# Editing a nanobody against a STAS domain-containing protein

The target is a STAS domain-containing protein from a Calditrichota bacterium.

Target sequence: MEFSYHQTGEVVQVKICGEVGQENIPELMKQMRLLLTKDFREVVFDLTEVPGITSAMIGKFLMFYKNTAARGIRMRIKGVNKGIYGYFQTLRINELFPVEP

Starting nanobody, numbered sequentially along the chain: QVQLVESGGGLVQAGGSLRLSCAASGSVFSIFYMGWYRQAPGKERELVAAIFPEDGDTYYADSVKGRFTISRDNAKNTVYLQMNSLKPEDTAVYYCAAKLRTERLPYWGQGTQVTVSS

In silico complex, binder last:
């Protein structure tokens, strides 16, 4: 798993690349915590290079959403493939924050 | 509201050590992180080290890893930055920062000067 970010003004773009398994969750949580130390009003996760996502990973995005919402920060996800998009819809995640292919 | 008071800056020879302190007061119960930033003349302020009170986890900028250590005295809401093997490029004003769990922006101290002579 690769995790990188780029900030333009008040928007942080976060790119996640590669397979994300159970072993990557501690690193993801550390990177998400580091994001919350930064000054921004919107975060956009780019999952274009993520082939699949686990329920545990979705849970971490939900925890992060709660943290950003508590701070008045907007969150959205883009670049999801058909399988991931369907998974988000089935769990009704797209009703909490925007999820786009 | 959080108030932050730094101390421990000064002039030191290259290869030497300094210990900075930052005491927090006010609404300290919900601190998400405390940390140290530095700003050299003409440079942007950069995060050097942070500590997260919830579990004691730490972060270090690559430029200081292995040389600097952040620690926290929970009872006194004080963080320390032990700076070893100091280099001239470590010369900067060092700022203590604290961010509450529900706030987007941190509170800042007034800064303490660190000068490393060659």
């Amino acid at each position: 798993m690769e995790f990188s970010y780029h900030q333009t003004g008040e928007v942080v773009q976060v790119k996640i690349c590669g397979e994300v398994g159970q072993e990557n969750i501690p690193e993801l949580m550390k990177q998400m915590r580091l994001l919350l130390t930064k000054d921004f009003r919107e975060v956009v996760f780019d999952l274009t290079e993520v082939p699949g996502i686990t329920s545990a990973m979705i849970g971490k995005f939900l925890m992060f959403y709660k943290n950003t919402a508590a701070r008045g920060i907007r969150m959205r996800i883009k670049g999801v493939n058909k399988g991931i998009y369907g998974y988000f819809q089935t769990l009704r995640i797209n009703e909490l924050f925007p999820v786009e292919p | 509201q959080v108030q932050l008071v730094e101390s421990g800056g000064g002039l030191v020879q290259a290869g030497g050590s300094l210990r900075l302190s930052c005491a927090a007061s006010g609404s300290v119960f919900s601190i998400f992180y405390m940390g140290w930033y530095r700003q050299a003349p003409g440079k942007e302020r950069e995060l050097v080290a942070a500590i997260f009170p919830e579990d004691g986890d730490t972060y270090y900028a690559d430029s200081v890893k292995g040389r600097f250590t952040i620690s926290r005295d929970n009872a006194k809401n004080t963080v320390y930055l032990q700076m070893n093997s100091l280099k001239p490029e470590d010369t900067a004003v060092y700022y203590c920062a604290a961010k509450l769990r529900t706030e987007r922006l941190p509170y800042w101290g007034q800064g303490t000067q660190v000068t490393v002579s060659s």

All structures and changes in binding here come from computation, not from experiment.

## Step 1: Leu105→Tyr

Leu105, in the nanobody's CDR3, rests against Asp39 in a target loop. What happens with a larger, aromatic side chain?

Prediction: The variant ranks lower than the starting design, which remains the reference (the best design so far). It cannot be placed reliably on the target, so crowding by the ring is only a guess.

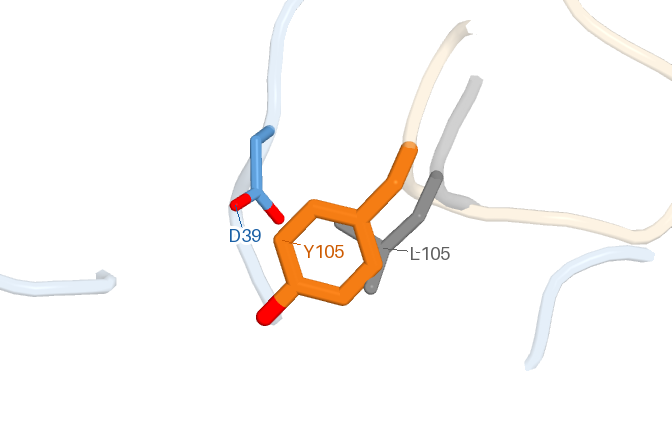
Leu105→Tyr near target Asp39, with the old side chain in gray, the new one in orange and target residues in blue. Dashes in these pictures mark polar contacts in a single prediction; some don't hold up in repeat predictions, and the text doesn't count them.

## Step 2: Arg101→Phe

Arg101 in CDR3 hydrogen-bonds through its backbone to the target's helical Arg71. Can phenylalanine take its place?

Prediction: The edit is predicted to be deleterious and is dropped. The binding geometry becomes uncertain. Phenylalanine could in principle make the same backbone bond, so its bulky, nonpolar ring may be the problem.

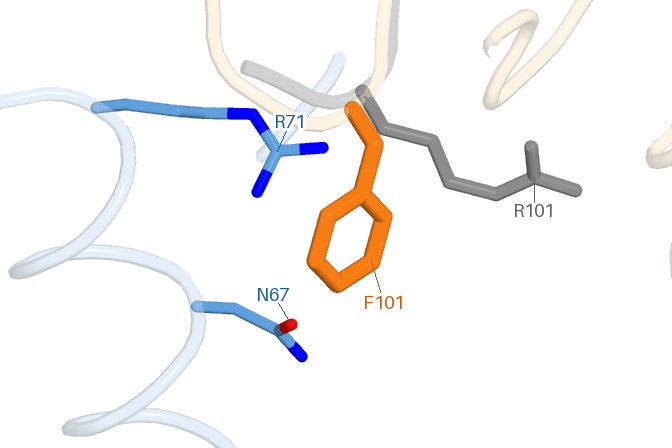
Arg101→Phe with target Asn67 and Arg71.

## Step 3: Leu105→Asp

How does an acid fare where Leu105 touches the target's Asp39?

Prediction: This variant is predicted to bind more weakly, and leucine stays. No dependable pose emerges, but repulsion between neighboring carboxylates is a plausible cause.

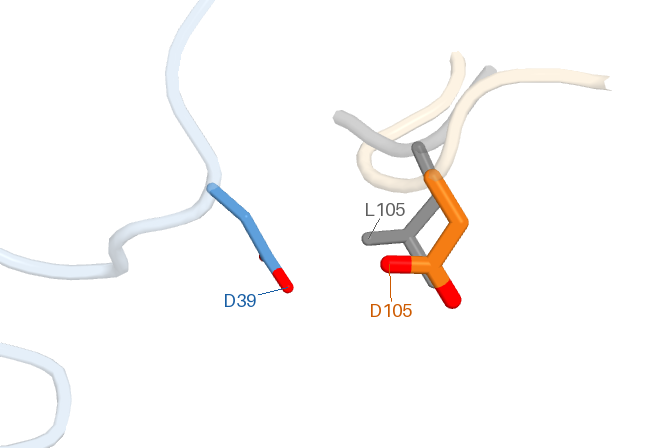
Leu105→Asp beside target Asp39.

## Step 4: Phe32→Pro

Phe32 in CDR1 lies against Arg33 and Leu36 on a target helix. What does proline do here?

Prediction: Predicted affinity falls sharply, so the reference is unchanged. The variant's placement is unclear. Proline removes a broad packing surface and restricts the backbone, and either could be costly.

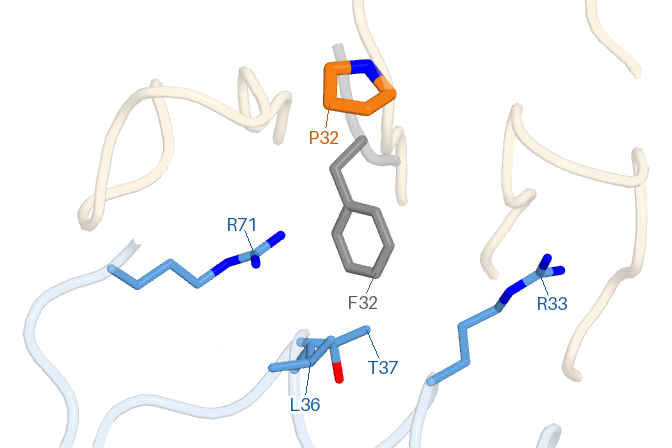
Phe32→Pro, overlaid on the earlier design's pose, with target Arg33, Leu36, Thr37 and Arg71.

## Step 5: Arg101→Asn, Glu103→Arg and Leu105→Arg

In CDR3, Arg101 makes its backbone bond to target Arg71, Glu103 grazes that same residue, and Leu105 meets target Asp39. What if all three change together?

Prediction: The combination ranks higher and becomes the reference. Asn101 keeps the backbone bond, Arg103 stays marginal, and Arg105 forms a salt bridge with Asp39. The nanobody's Phe32 also reaches target Thr37, and its Arg104 pairs with target Glu10. Matching Asp39's charge is an attractive explanation, though no edit is isolated here.

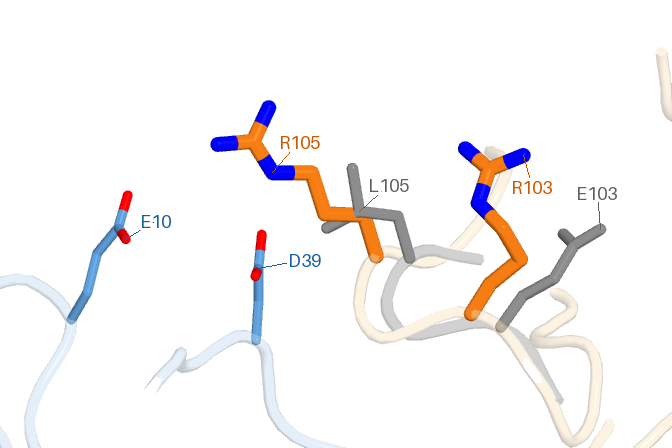
Leu105→Arg and Glu103→Arg with target Glu10 and Asp39.

## Step 6: Arg103→Glu

The nanobody's Arg103 only brushes target Arg71. What does restoring the original glutamate do?

Prediction: The reversal is predicted to be beneficial, giving a new reference that retains Asn101 and Arg105. Glu103 is just as peripheral, while the nanobody's Pro106 now contacts target Asp39. An acid may suit the vicinity of Arg71 better, and the previous gain probably came despite Arg103.

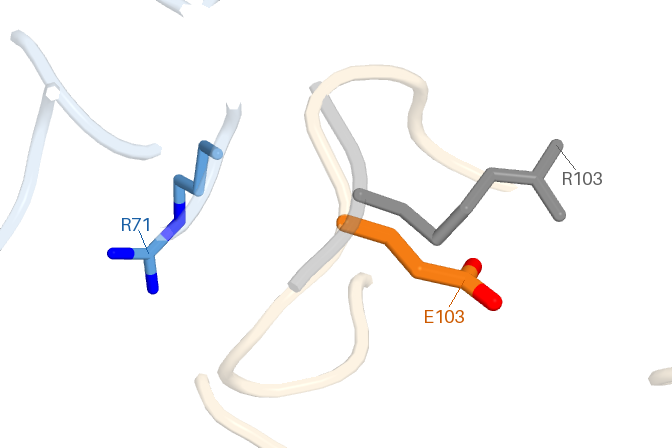
Arg103→Glu near target Arg71.

## Step 7: Asn101→Thr

Asn101 holds the backbone hydrogen bond to target Arg71. Does a different small polar residue matter?

Prediction: The edit is predicted to be neutral, and Asn101 stays. Threonine makes the same bond, as expected of a contact that uses the main chain.

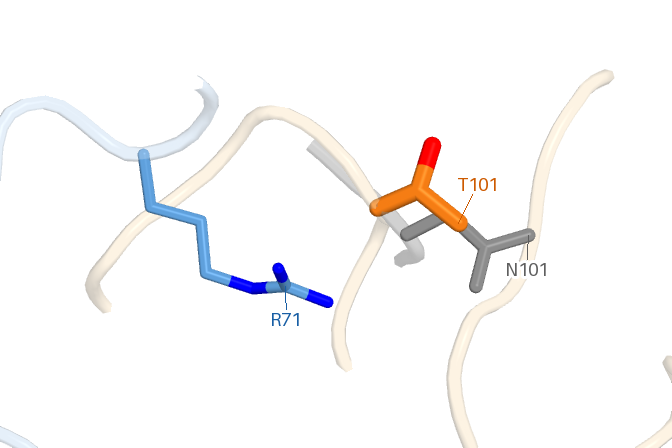
Asn101→Thr with target Arg71.

## Step 8: Phe52→Tyr, Arg104→Ala and Arg105→Val

Phe52 in CDR2 covers target Arg33 and Thr37. In CDR3, both arginines form salt bridges with target Asp39, and Arg104 also leans on Phe40, Ile73 and the like-charged Arg41. How does this triple edit compare?

Prediction: It is predicted to destabilize the complex greatly and is set aside. No trustworthy pose is found. Losing both positive charges beside Asp39 may hurt, but this step cannot separate the edits.

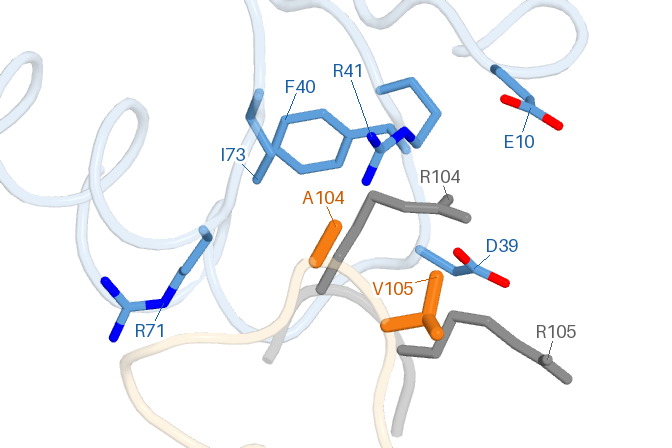
Arg104→Ala and Arg105→Val with target Glu10, Asp39, Phe40, Arg41, Arg71 and Ile73.

## Step 9: Phe52→Tyr

What happens if Phe52, against target Arg33 and Thr37, gains a hydroxyl with no other edit?

Prediction: The variant ranks lower, and phenylalanine is kept. Tyr52 touches the same residues, but the nanobody's Tyr33 loses a hydrogen bond to Thr37's backbone, and Arg105 and Pro106 lose packing against target Asp39. The hydroxyl may nudge the nanobody out of position. The drop is smaller than in step 8, suggesting the arginine replacements added harm there.

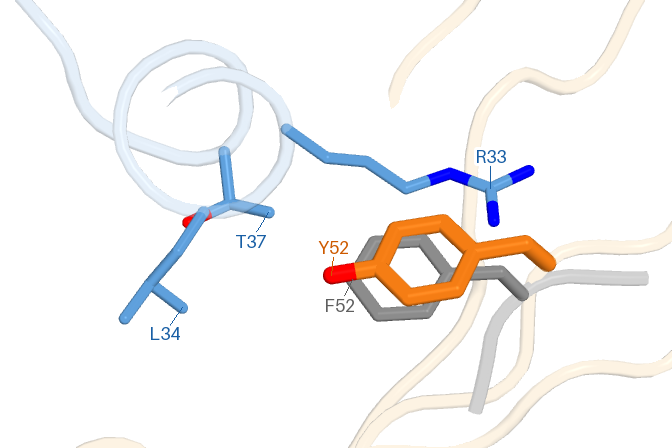
Phe52→Tyr with target Arg33, Leu34 and Thr37.

## Step 10: Phe52→Gly

Glycine removes the ring that Phe52 lays over target Arg33 and Thr37. What follows?

Prediction: Binding is predicted to be much weaker, and the reference stands. The pose is unresolved. Together with step 9, this suggests a site that needs filling but has little tolerance for an added hydroxyl.

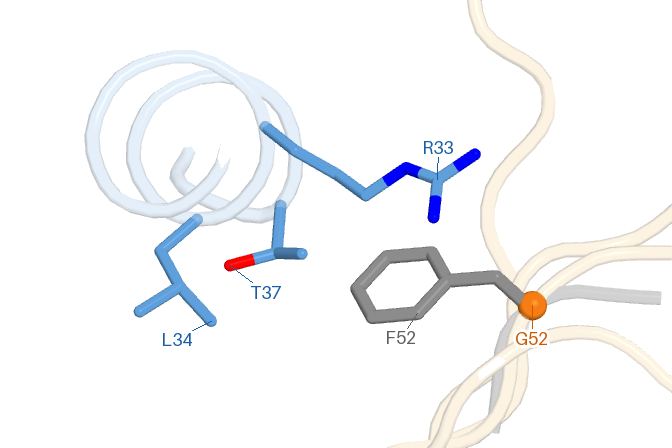
Phe52→Gly, overlaid on the earlier design's pose, with target Arg33, Leu34 and Thr37.

## Step 11: Tyr33→Trp

The nanobody's Tyr33, in CDR1, presses on target Thr37 and hydrogen-bonds to its backbone. How does a bigger ring compare?

Prediction: Tryptophan ranks far lower and is discarded. It still touches Thr37, but the hydrogen bond disappears, as does neighboring Phe32's contact with Thr37. The indole probably fits this spot poorly.

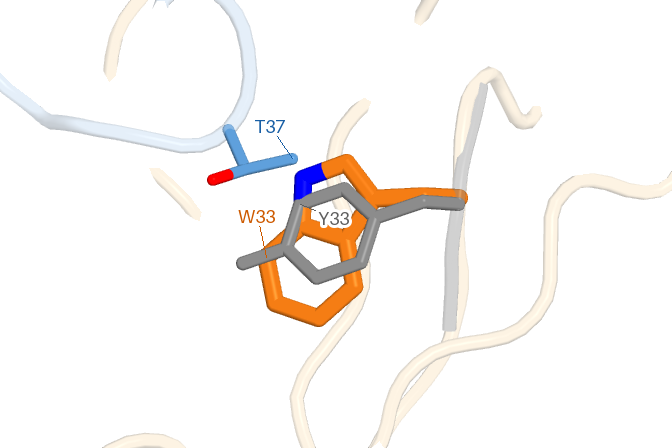
Tyr33→Trp against target Thr37.

## Step 12: Pro106→Thr

Pro106 in CDR3 sits against target Asp39. What changes with threonine?

Prediction: The variant is predicted to bind more tightly and becomes the reference. Thr106 hydrogen-bonds to Asp39 through both backbone and side chain, and the nanobody's Lys99 gains a salt bridge to it. Meanwhile Arg104 lets go of Asp39 and Phe40, and Tyr33 loses its hydrogen bond to target Thr37. Threonine offers a backbone NH and a hydroxyl, both absent from proline, which likely outweigh those losses.

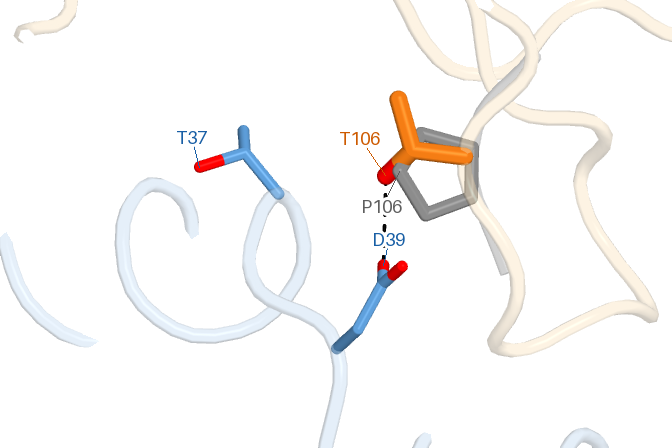
Pro106→Thr with target Thr37 and Asp39.

## Step 13: Glu54→Tyr, Tyr59→Phe and Leu100→Tyr

In CDR2, Glu54 forms a salt bridge with target Arg33, and Tyr59 contacts target Leu34. Leu100 in CDR3 skims target Arg71. What is the joint effect of these edits?

Prediction: Predicted affinity falls, and none is carried forward. Tyr54 finds no consistent partner, Phe59 touches target Lys30 as well as Leu34, and Tyr100 remains peripheral. The nanobody's Phe32 also slips off Arg33. The lost salt bridge is a reasonable suspect, though it is not tested alone.

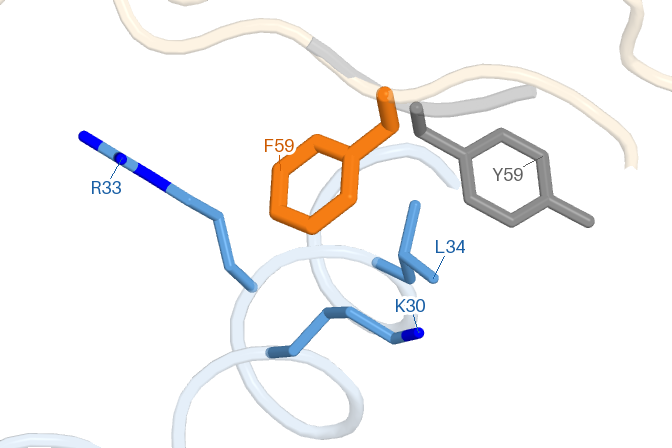
Tyr59→Phe with target Lys30, Arg33 and Leu34.

## Step 14: Thr106→Leu

Thr106 hydrogen-bonds to target Asp39 with its backbone and side chain. How does a nonpolar residue fare?

Prediction: The edit is predicted to be strongly deleterious, so threonine stays. Leu106 merely grazes target Thr37. Lys99 loses its bridge to Asp39 and Phe32 leaves target Arg33, although Arg104 regains bridges to target Glu10 and Asp39. Leucine also has a backbone NH, so threonine's hydroxyl or smaller size seems to matter.

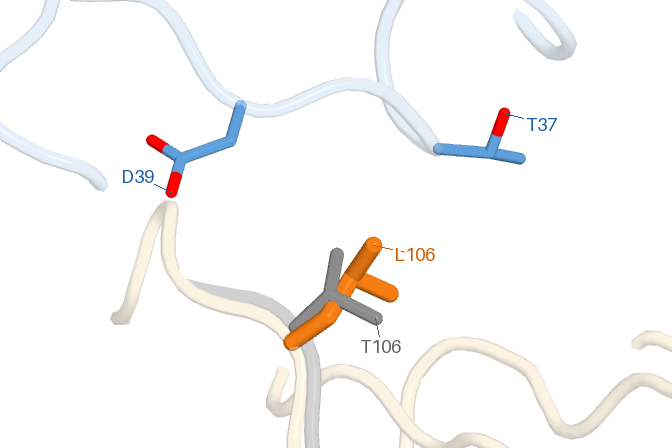
Thr106→Leu with target Thr37 and Asp39.

## Step 15: Leu100→Gln

Leu100 has only a faint contact with target Arg71. Does a polar side chain make a difference?

Prediction: The variant ranks about the same, and the reference keeps leucine. Gln100 is equally marginal, which probably explains the tolerance, though the nanobody's Arg104 recovers contact with target Phe40.

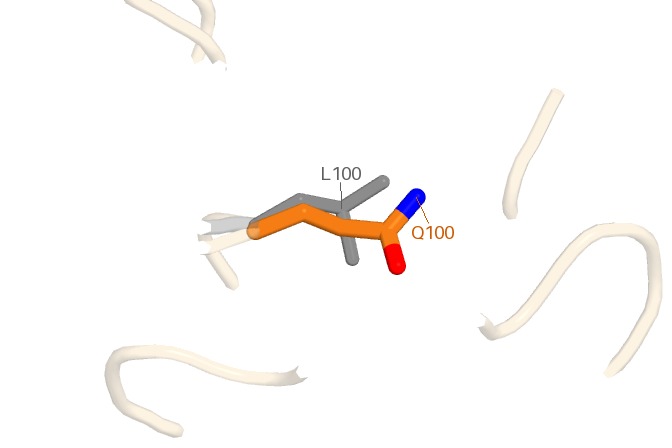
Leu100→Gln, with no target residue near enough to draw.

## Step 16: Tyr33→Gln

In the current reference, the nanobody's Tyr33 rests on target Thr37 without the earlier hydrogen bond. Can glutamine stand in?

Prediction: Predicted affinity falls steeply, and tyrosine is retained. The variant has no well-defined pose. Since both glutamine and tryptophan fare badly, the size and shape of tyrosine's ring probably matter.

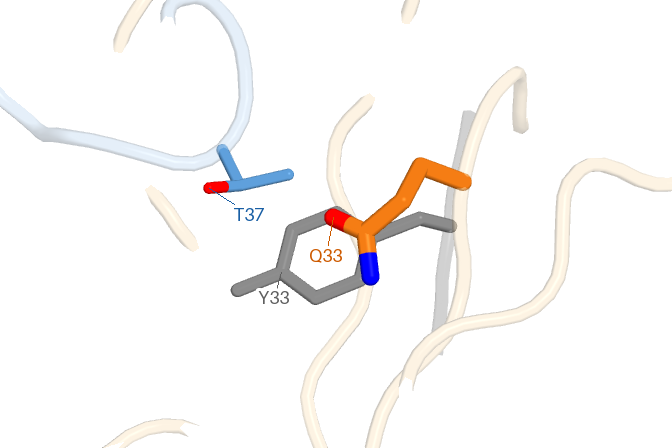
Tyr33→Gln near target Thr37.

## What this target wants

The best design is the reference from step 12, carrying Arg101→Asn, Leu105→Arg and Pro106→Thr. It ranks far higher than the start, and its interface is predicted with moderate confidence.

Final sequence: QVQLVESGGGLVQAGGSLRLSCAASGSVFSIFYMGWYRQAPGKERELVAAIFPEDGDTYYADSVKGRFTISRDNAKNTVYLQMNSLKPEDTAVYYCAAKLNTERRTYWGQGTQVTVSS

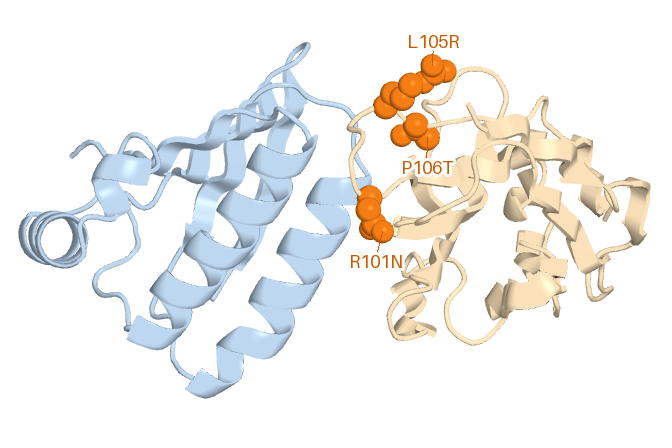
The final complex, with the target in pale blue, the nanobody in pale orange and side chains that differ from the start as orange spheres.

Along the target helix bearing Arg33, Leu36 and Thr37, the predictions favor keeping the nanobody's aromatic Phe32, Tyr33 and Phe52. Every replacement tried there ranks lower, even with another ring. The acidic Glu54, Asp55 and Asp57 pair with target Arg33, and Tyr59 covers Leu34, although none is tested individually.

At the target's Asp39 loop, the predictions favor hydrogen-bond donors and positive charge. Small, polar Thr106 has the clearest support. Lys99 pairs with Asp39 and bonds to the target backbone from Leu36 to Lys38, while Arg104 lies against target Arg41 and Ile73. Arg105 arrives as part of a favorable combination, but its salt bridge is not among the final contacts.

Near target Arg71, nanobody position 101 bonds through its backbone and accepts asparagine or threonine, position 100 tolerates leucine or glutamine, and position 103 prefers glutamate to arginine. The predictions argue against phenylalanine at 101, tyrosine or aspartate at 105, leucine at 106, and disturbing the aromatic residues around target Thr37.